# Reading a nanobody interface on a DUF4258 protein

The surface this nanobody covers is mostly β-strand, with hydrophobic side chains lying among charged ones. It belongs to a bacterial DUF4258 domain-containing protein.

Target sequence: MGMAEENLLTTAVSIEGGTIRLTAERWRHITERHPELSGLRDEVMQAVADPSRLLDGNAGERLAIREVEPGKVIVVAYQEGEPDGFVATAFLRLF

Starting nanobody: DVQLVESGGGLVQPGGSLRLSCAASESIDENDFTAWYRQGPGEQRELVAVIISDEETFYADSVKGRFTISRDNAKNMVYLLMSNLRPEDTAVYYCNRHFSGPWGQGTQVTVSS

Modelled complex:
Amino acid sequence: MGMAEENLLTTAVSIEGGTIRLTAERWRHITERHPELSGLRDEVMQAVADPSRLLDGNAGERLAIREVEPGKVIVVAYQEGEPDGFVATAFLRLF
Amino acid sequence: DVQLVESGGGLVQPGGSLRLSCAASESIDENDFTAWYRQGPGEQRELVAVIISDEETFYADSVKGRFTISRDNAKNMVYLLMSNLRPEDTAVYYCNRHFSGPWGQGTQVTVSS
Repeated sequence: MGMAEENLLTTAVSIEGGTIRLTAERWRHITERHPELSGLRDEVMQAVADPSRLLDGNAGERLAIREVEPGKVIVVAYQEGEPDGFVATAFLRLF
Repeated sequence: DVQLVESGGGLVQPGGSLRLSCAASESIDENDFTAWYRQGPGEQRELVAVIISDEETFYADSVKGRFTISRDNAKNMVYLLMSNLRPEDTAVYYCNRHFSGPWGQGTQVTVSS
């Protein structure tokens, strides 16, 4: 796949200091699978920047969890990387 | 309601292994997220492992490298393989597809010499 899908929408700095990119292609995929996130892009990036809980995956993968109000969290899977990381997916969950 | 049933707990010595199972009562393929939690005596429930897809697994620092979450979509099962167990892993373990209830009965894991 070429570079045509890397239209950058925004970035956040993760708690590890890495720059994490959100692309238009990725945001489209996220909102198509999880329509409840339409309009919540800033909250997704805030979860990357300031999570309530962070879990580690393989090779730079991270799962950020941020309470947006009592009983509701945003969950963001993102990849740390070089030169920059990227948001892979996100969704809402009740807790 | 789809009910999740945990099993596979038991008593094991430090350094030992156990595999926990999480079985759904019905096949519901909304499997973006399944997680294992644990709650030790007098403690709050904590998230220890998450699987979002077969390729995307995530762990709390305290268990990374020792625990492996996996799933078998044909059997509607999620597993937690726990290796090199320590006394501090003693807890009731729960699986869930949300961060809130309802919670199952859980399965007790006790690590003691």

Nothing here has been made or assayed: structures and binding effects alike are computed. Numbering is sequential along each chain, not by an antibody scheme, and residues are the binder's unless assigned to the target. Each variant is built on the parent, the best design so far.

## 1. p.Phe58Val + p.Phe99Val + p.Ser100Asp

Phe58 in CDR2 covers target Leu55, Asp56, Gly57, Glu61, Arg62 and Leu63. In CDR3, Phe99 meets target Ile65, Val73, Val75, Arg93 and Phe95, while Ser100 rests against target Phe95.

If you make these substitutions, predicted binding goes down sharply. No reliable pose emerges, probably because valines cannot fill the space of the rings.

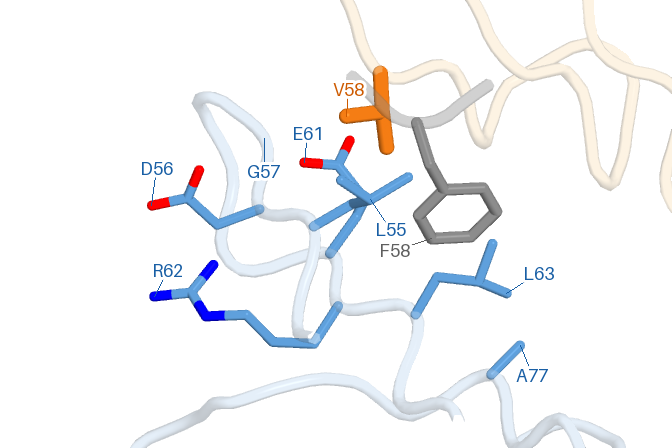
p.Phe58Val near target Leu55 and Leu63, with the old side chain gray, the new one orange and target residues blue. Dashes in these pictures mark polar contacts in a single prediction; the text counts only contacts that most of the models share.

## 2. p.Phe33Trp + p.Ile52Val

Phe33 in CDR1 lies against target Phe91 and Arg93; Ile52 in CDR2 also touches target Phe91.

Carrying both substitutions, the binder is predicted to be impaired relative to the parent. Its placement is uncertain, so contacts cannot tell us whether the larger ring or the shorter aliphatic chain is responsible.

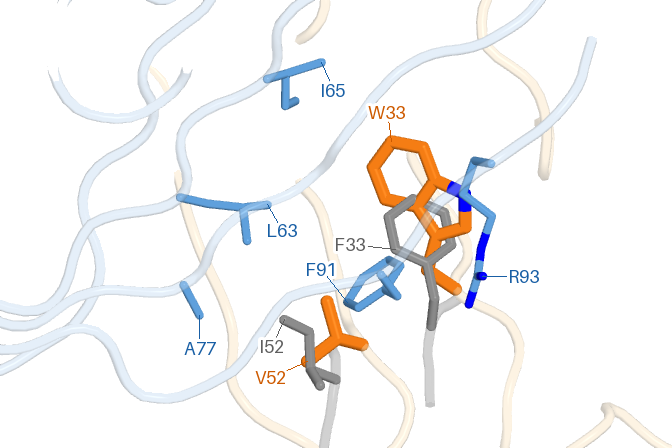
p.Phe33Trp + p.Ile52Val near target Phe91 and Arg93.

## 3. p.Phe58Leu + p.Tyr59Arg + p.Phe99Met

Both phenylalanines make broad contacts, and Tyr59 in CDR2 forms a backbone-to-backbone hydrogen bond with target Asp56.

Modelled binding deteriorates greatly, with no dependable pose. Leucine and methionine remain hydrophobic, so hydrophobicity alone may be insufficient, although Arg59 could also contribute.

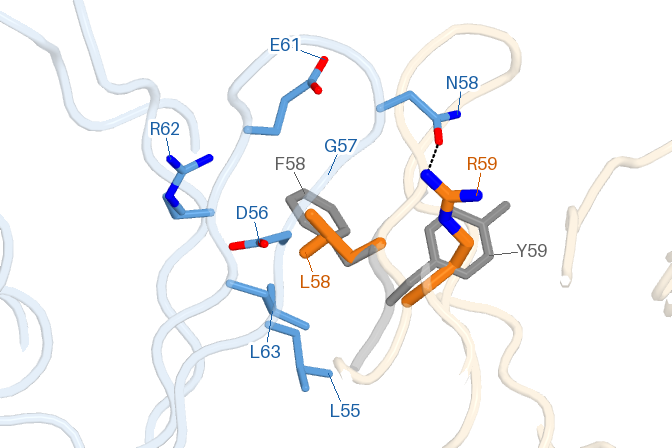
p.Phe58Leu + p.Tyr59Arg near target Leu55, Asp56 and Leu63.

## 4. p.Ile52Tyr + p.Phe58Gln + p.Ser100Leu

The parent's Ile52 touches target Phe91, Phe58 spans target Leu55 and Leu63, and Ser100 meets target Phe95.

What follows in the prediction is severe impairment. The binder finds no convincing position; polar glutamine plausibly makes a poor cover for the leucines, and tyrosine may crowd its site.

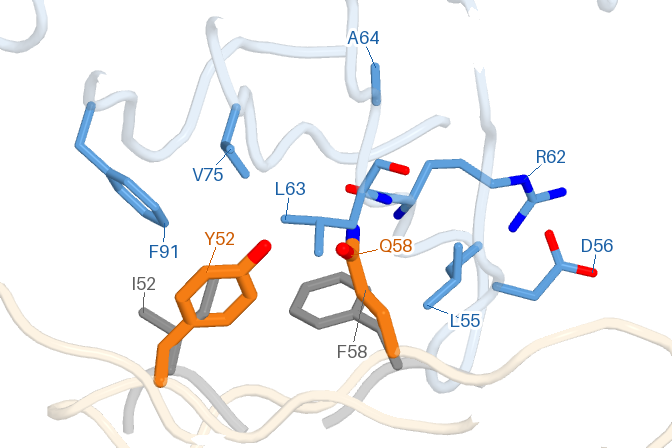
p.Phe58Gln + p.Ile52Tyr, superposed on the parent's pose, near target Leu55, Leu63 and Phe91.

## 5. p.Phe58Ile + p.Tyr59Leu + p.Arg97Trp

Phe58 and Tyr59 both contact target Asp56, while Arg97 in CDR3 only grazes target Arg93.

Make these substitutions and computed binding falls steeply. The pose is unresolved, but branched isoleucine may be a poor stand-in for a flat ring.

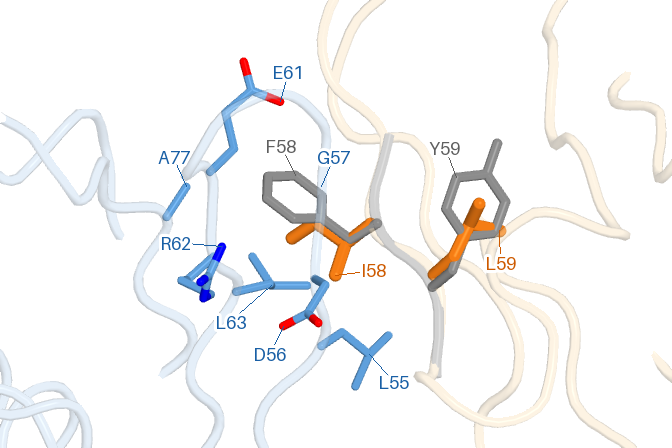
p.Phe58Ile + p.Tyr59Leu, superposed on the parent's pose, near target Leu55, Asp56 and Leu63.

## 6. p.Phe58Ile + p.Ser100Arg

Phe58 covers the target's leucine pair, and Ser100 adjoins target Phe95.

This binder is predicted to be much weaker than the parent, again without a trustworthy pose. Every variant lacking the ring at 58 has fared this way, which implicates that position without isolating it.

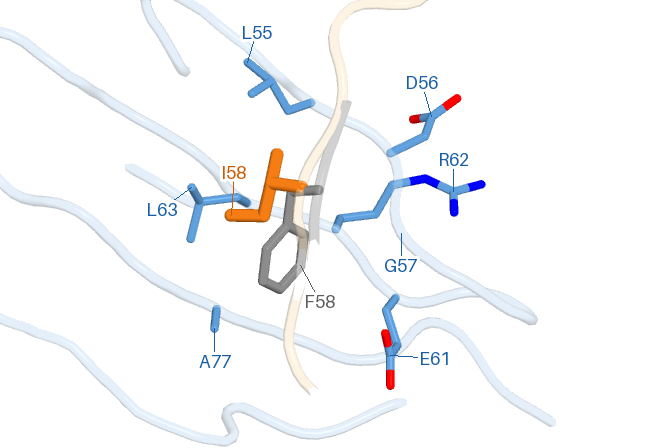
p.Phe58Ile, superposed on the parent's pose, near target Leu55 and Leu63.

## 7. p.Glu56Arg + p.Phe58Tyr + p.Ser100Gly

Glu56 in CDR2 has no lasting target contact. Phe58 reaches target Glu61 as well as the leucines, and Ser100 touches target Phe95.

Predicted binding improves greatly, and this variant becomes the parent. Arg56 forms a salt bridge with target Glu61. Tyr58 preserves the ring's packing and hydrogen-bonds to the same glutamate, while Gly100 only skims target Phe95. Replacing a negative charge with a positive one beside an acid is a likely reason, though the substitutions share the credit.

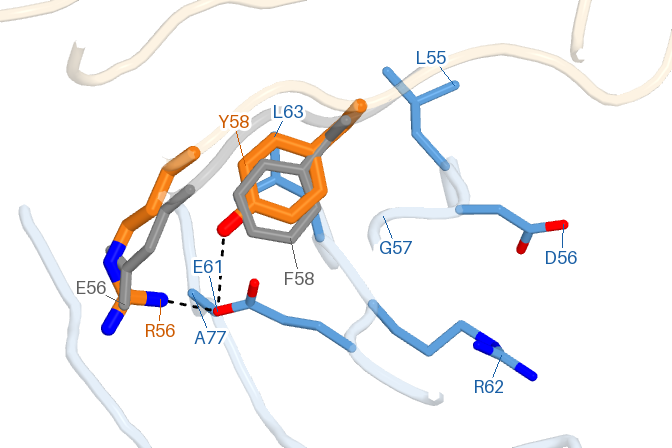
p.Phe58Tyr + p.Glu56Arg near target Leu55, Glu61 and Leu63.

## 8. p.Asp32Asn + p.Phe33Tyr + p.Arg97Asn

Asp32 in CDR1 makes no persistent contact, Phe33 lies against target Phe91 and Arg93, and Arg97 brushes that arginine.

The predicted result is no net effect, so the parent stays. Tyr33 keeps its packing and hydrogen-bonds to target Arg93, Asn97 makes a backbone hydrogen bond there, and Asn32 remains free. Exposed hydrogen bonds may gain little because they replace bonds to water.

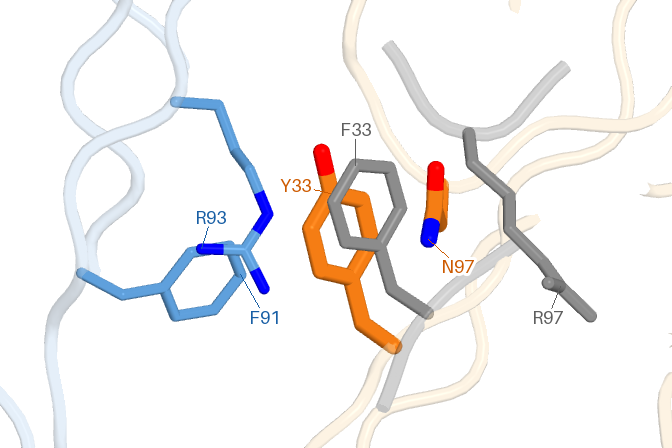
p.Phe33Tyr + p.Arg97Asn near target Phe91 and Arg93.

## 9. p.Asn31Asp + p.Phe99Ile

Asn31 in CDR1 lightly touches target Arg93. Phe99 contacts target Ile65, Val73, Val75 and Arg93.

If you make this pair, predicted binding stays put, and neither is carried forward. Asp31 forms a salt bridge with target Arg33; Ile99 loses target Val75 but keeps the rest. Either isoleucine suffices here, or a gain offsets a loss.

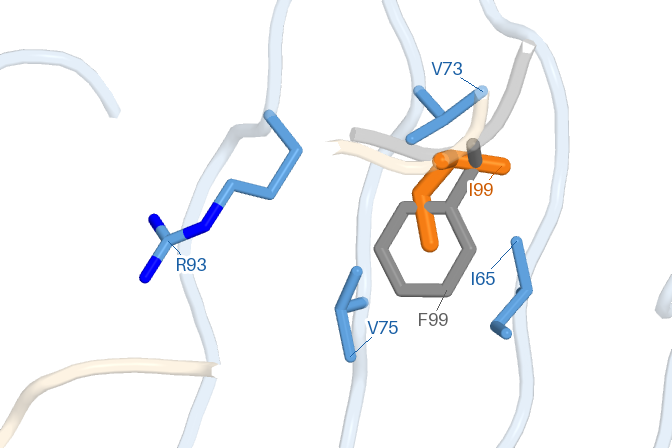
p.Phe99Ile near target Ile65, Val73, Val75 and Arg93.

## 10. p.Asn31Asp + p.Phe33Trp + p.Glu55Gly

Asn31 grazes target Arg93, Phe33 meets target Phe91 and Arg93, and Glu55 in CDR2 has no steady partner.

Carrying these substitutions, the binder is improved in modelled binding and becomes the parent. Trp33 extends to target Ile65 and Val75, while Asp31 and Gly55 make no stable contact. Elsewhere, Glu30 gains a backbone hydrogen bond to target Arg33 and Asp32 meets target Phe91, but Lys64 loses a salt bridge to target Asp56. Wider hydrophobic coverage may help, yet Trp33 also appears in the weaker variant 2, so context probably matters.

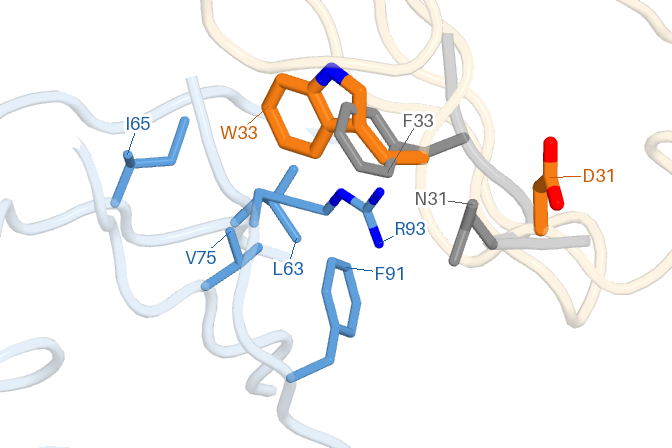
p.Phe33Trp + p.Asn31Asp near target Ile65, Val75, Phe91 and Arg93.

## 11. p.Arg56Trp + p.Tyr58Phe + p.Tyr59Leu

Arg56 pairs with target Glu61, Tyr58 covers the target's leucines, and Tyr59 bonds to target Asp56 through the backbone.

Computed binding deteriorates markedly. Trp56 lies against target Glu61, Ala77, Tyr78 and Ala88, but cannot form the salt bridge. Phe58 retains most ring contacts and Leu59 keeps the backbone bond, making the lost charge pair the leading suspect.

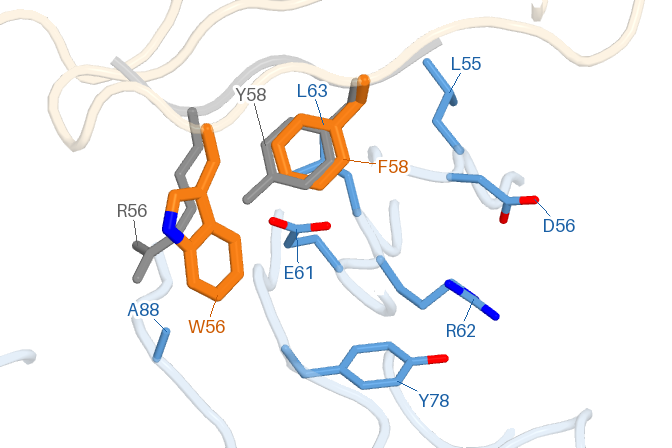
p.Tyr58Phe + p.Arg56Trp near target Leu55, Glu61, Tyr78 and Ala88.

## 12. p.Glu30Lys + p.Tyr58Asp + p.Tyr59Lys

Glu30 in CDR1 has a backbone hydrogen bond to target Arg33. Both tyrosines contact target Asp56, and Tyr58 also reaches target Glu61.

What follows is a large predicted impairment, with no credible pose. Asp58 would remove the ring and put negative charge between target acids, a plausible double penalty.

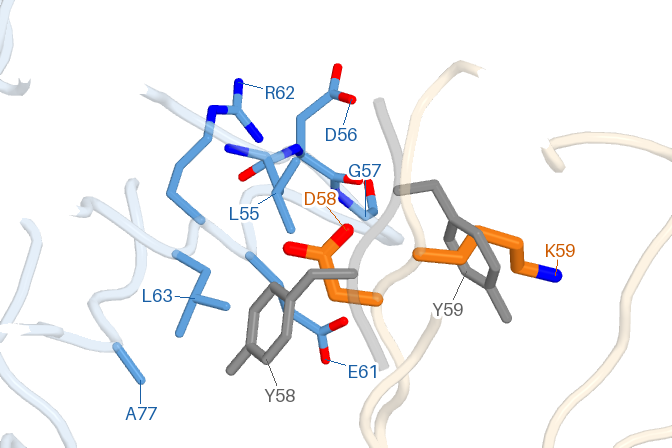
p.Tyr58Asp + p.Tyr59Lys near target Asp56, Glu61 and Leu63.

## 13. p.Arg56Leu + p.Tyr59Lys

Arg56 supplies the salt bridge to target Glu61, and Tyr59 the backbone bond to target Asp56.

With these substitutions, expected binding drops sharply. Leu56 scarcely reaches the glutamate, while Lys59 retains the backbone bond. As in variant 11, losing the salt bridge is a likely cause, although both variants also replace Tyr59.

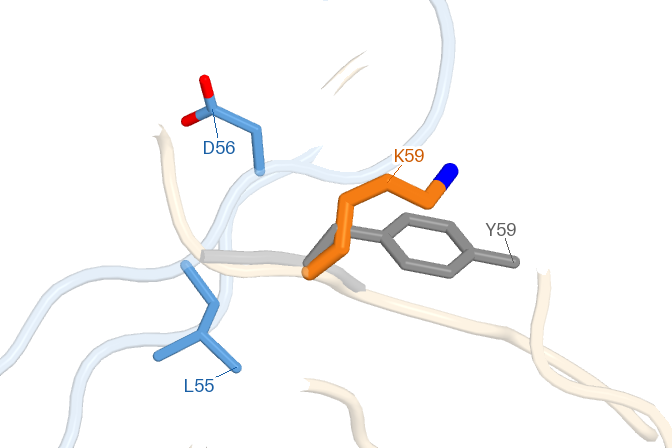
p.Tyr59Lys near target Leu55 and Asp56.

## 14. p.Gly55Asp + p.Phe99Gly + p.Gly100Arg

Gly55 has no regular partner. Phe99 now contacts target Ile65, Val73 and Phe95, and Gly100 skims target Phe95.

Relative to the parent, this binder is predicted to be impaired. Gly99 only brushes target Leu94 and Phe95, Arg100 leans on target Leu94, and Asp55 stays free. The new contacts probably cannot replace the hydrophobic bulk of Phe99.

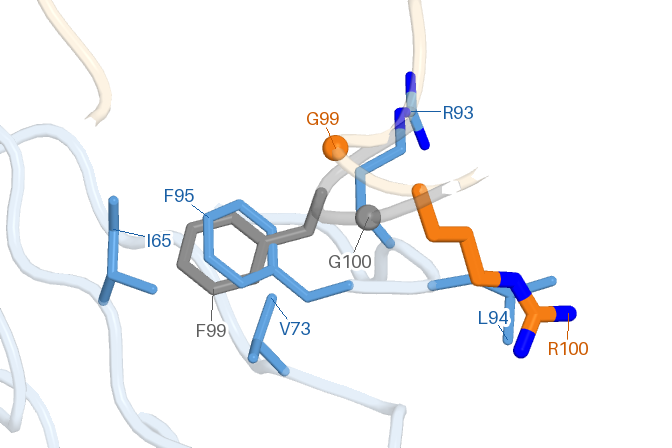
p.Phe99Gly + p.Gly100Arg near target Ile65, Val73, Leu94 and Phe95.

## 15. p.Ser53Pro + p.Tyr58Phe + p.Gly100Gln

Ser53 in CDR2 hydrogen-bonds to target Arg33, Tyr58 covers the target's leucines, and Gly100 grazes target Phe95.

Predicted binding remains comparable, and the parent is kept. Pro53 meets target Phe91, Gln100 meets target Leu94 and Phe95, and Phe58 preserves the ring contacts, suggesting the hydroxyl is dispensable here. New packing may offset the polar links that Glu30, Asp32 and Ser53 lose to target Arg33.

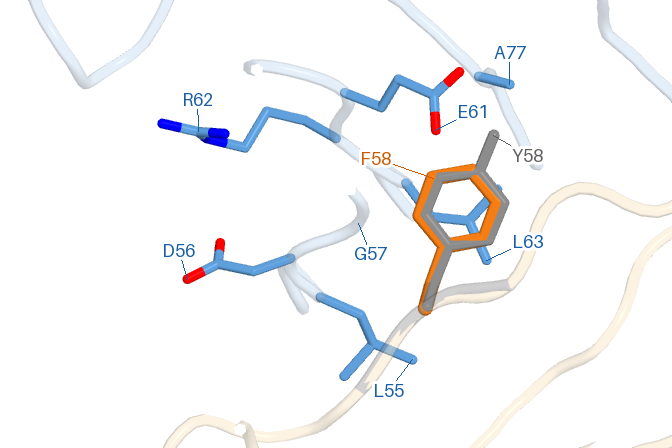
p.Tyr58Phe near target Leu55, Glu61 and Leu63.

## 16. p.Ser53Pro + p.Gly100Gln

Again Ser53 bonds to target Arg33 and Gly100 lightly touches target Phe95.

The modelled consequence is impairment. The same links to target Arg33 disappear, Asp32 leaves target Phe91, and Gln100 contacts only target Phe95. Since variant 15 differs only at 58, phenylalanine seems to serve better than tyrosine in this background, though the ring's own contacts do not explain why.

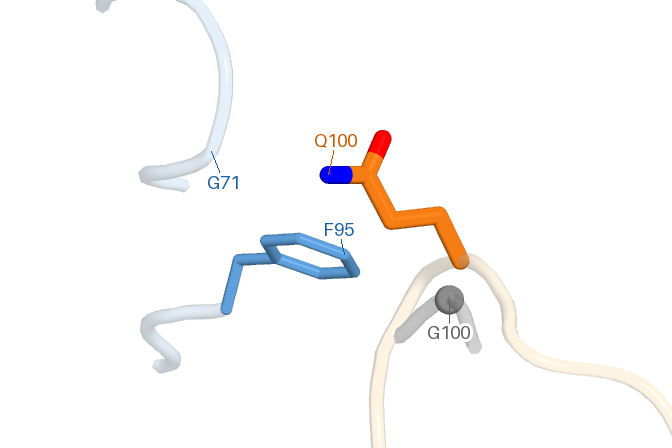
p.Gly100Gln near target Gly71 and Phe95.

## 17. p.Trp33Val + p.Thr57Pro

Trp33 spans target Ile65, Val75, Phe91 and Arg93. Thr57 in CDR2 brushes target Asp56, Gly57 and Asn58.

If you make both substitutions, predicted binding goes up, giving a new parent. Val33 touches only target Phe91, and Pro57 remains peripheral. Asp31 gains a salt bridge to target Arg93, Val50 meets target Leu55, and Ile52 reaches target Leu63, while Glu30 and Asp32 lose their links to target Arg33. The smaller residue may let its neighbors settle closer, or proline may stiffen CDR2; we cannot separate the two.

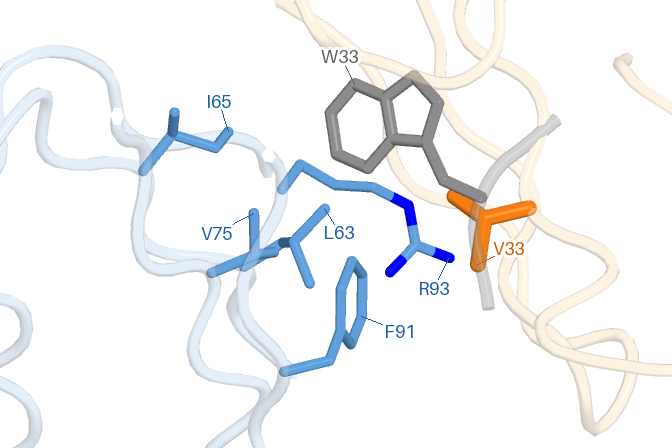
p.Trp33Val near target Ile65, Val75, Phe91 and Arg93.

## 18. p.Ile52Gly + p.Tyr58Trp

Ile52 bridges target Leu63 and Phe91, and Tyr58 covers target Leu55, Leu63 and their neighbors.

Carrying this pair, the binder is heavily impaired in predicted binding and has no reliable pose. Glycine may leave a cavity, tryptophan may be too large, or both.

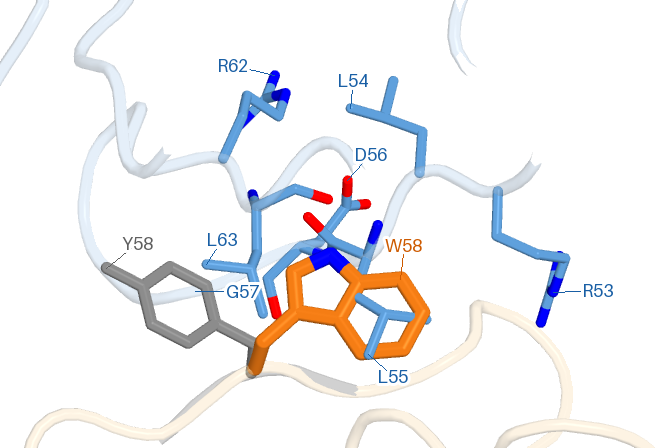
p.Tyr58Trp, superposed on the parent's pose, near target Leu55, Arg62 and Leu63.

## What this target wants from a binder

The best design is variant 17, with a confidently modelled interface and far better predicted binding than the start. It carries p.Asn31Asp + p.Phe33Val + p.Glu55Gly + p.Glu56Arg + p.Thr57Pro + p.Phe58Tyr + p.Ser100Gly.

Final sequence: DVQLVESGGGLVQPGGSLRLSCAASESIDEDDVTAWYRQGPGEQRELVAVIISDGRPYYADSVKGRFTISRDNAKNMVYLLMSNLRPEDTAVYYCNRHFGGPWGQGTQVTVSS

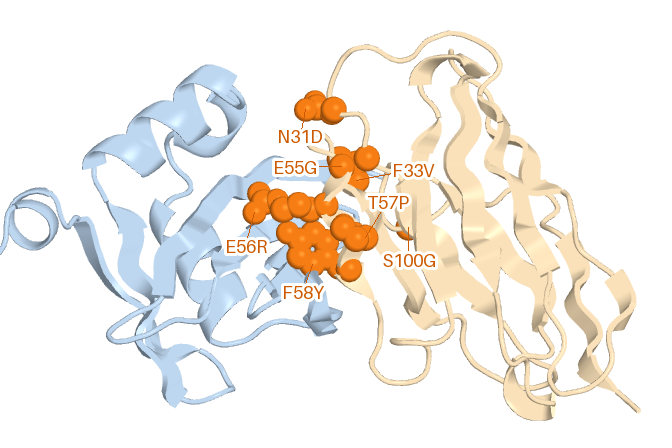
The final complex, with the target pale blue, the binder pale orange and side chains that differ from the start as orange spheres.

The predictions favor tyrosine or phenylalanine at 58, over target Leu55 and Leu63, and arginine at 56, paired with target Glu61. Leu47, Val50 and Ile52 extend the hydrophobic cover, and Tyr59 bonds through its backbone to target Asp56. Position 99 suits a bulky hydrophobic side chain facing target Ile65. Position 33 need not be large: valine against target Phe91 serves alongside Pro57, with Asp31 pairing with target Arg93.

The models disfavor non-aromatic residues or tryptophan at 58, loss of the charge at 56, and glycine at 52 or 99. Each warning comes from combined substitutions, so it is a pattern rather than an isolated effect.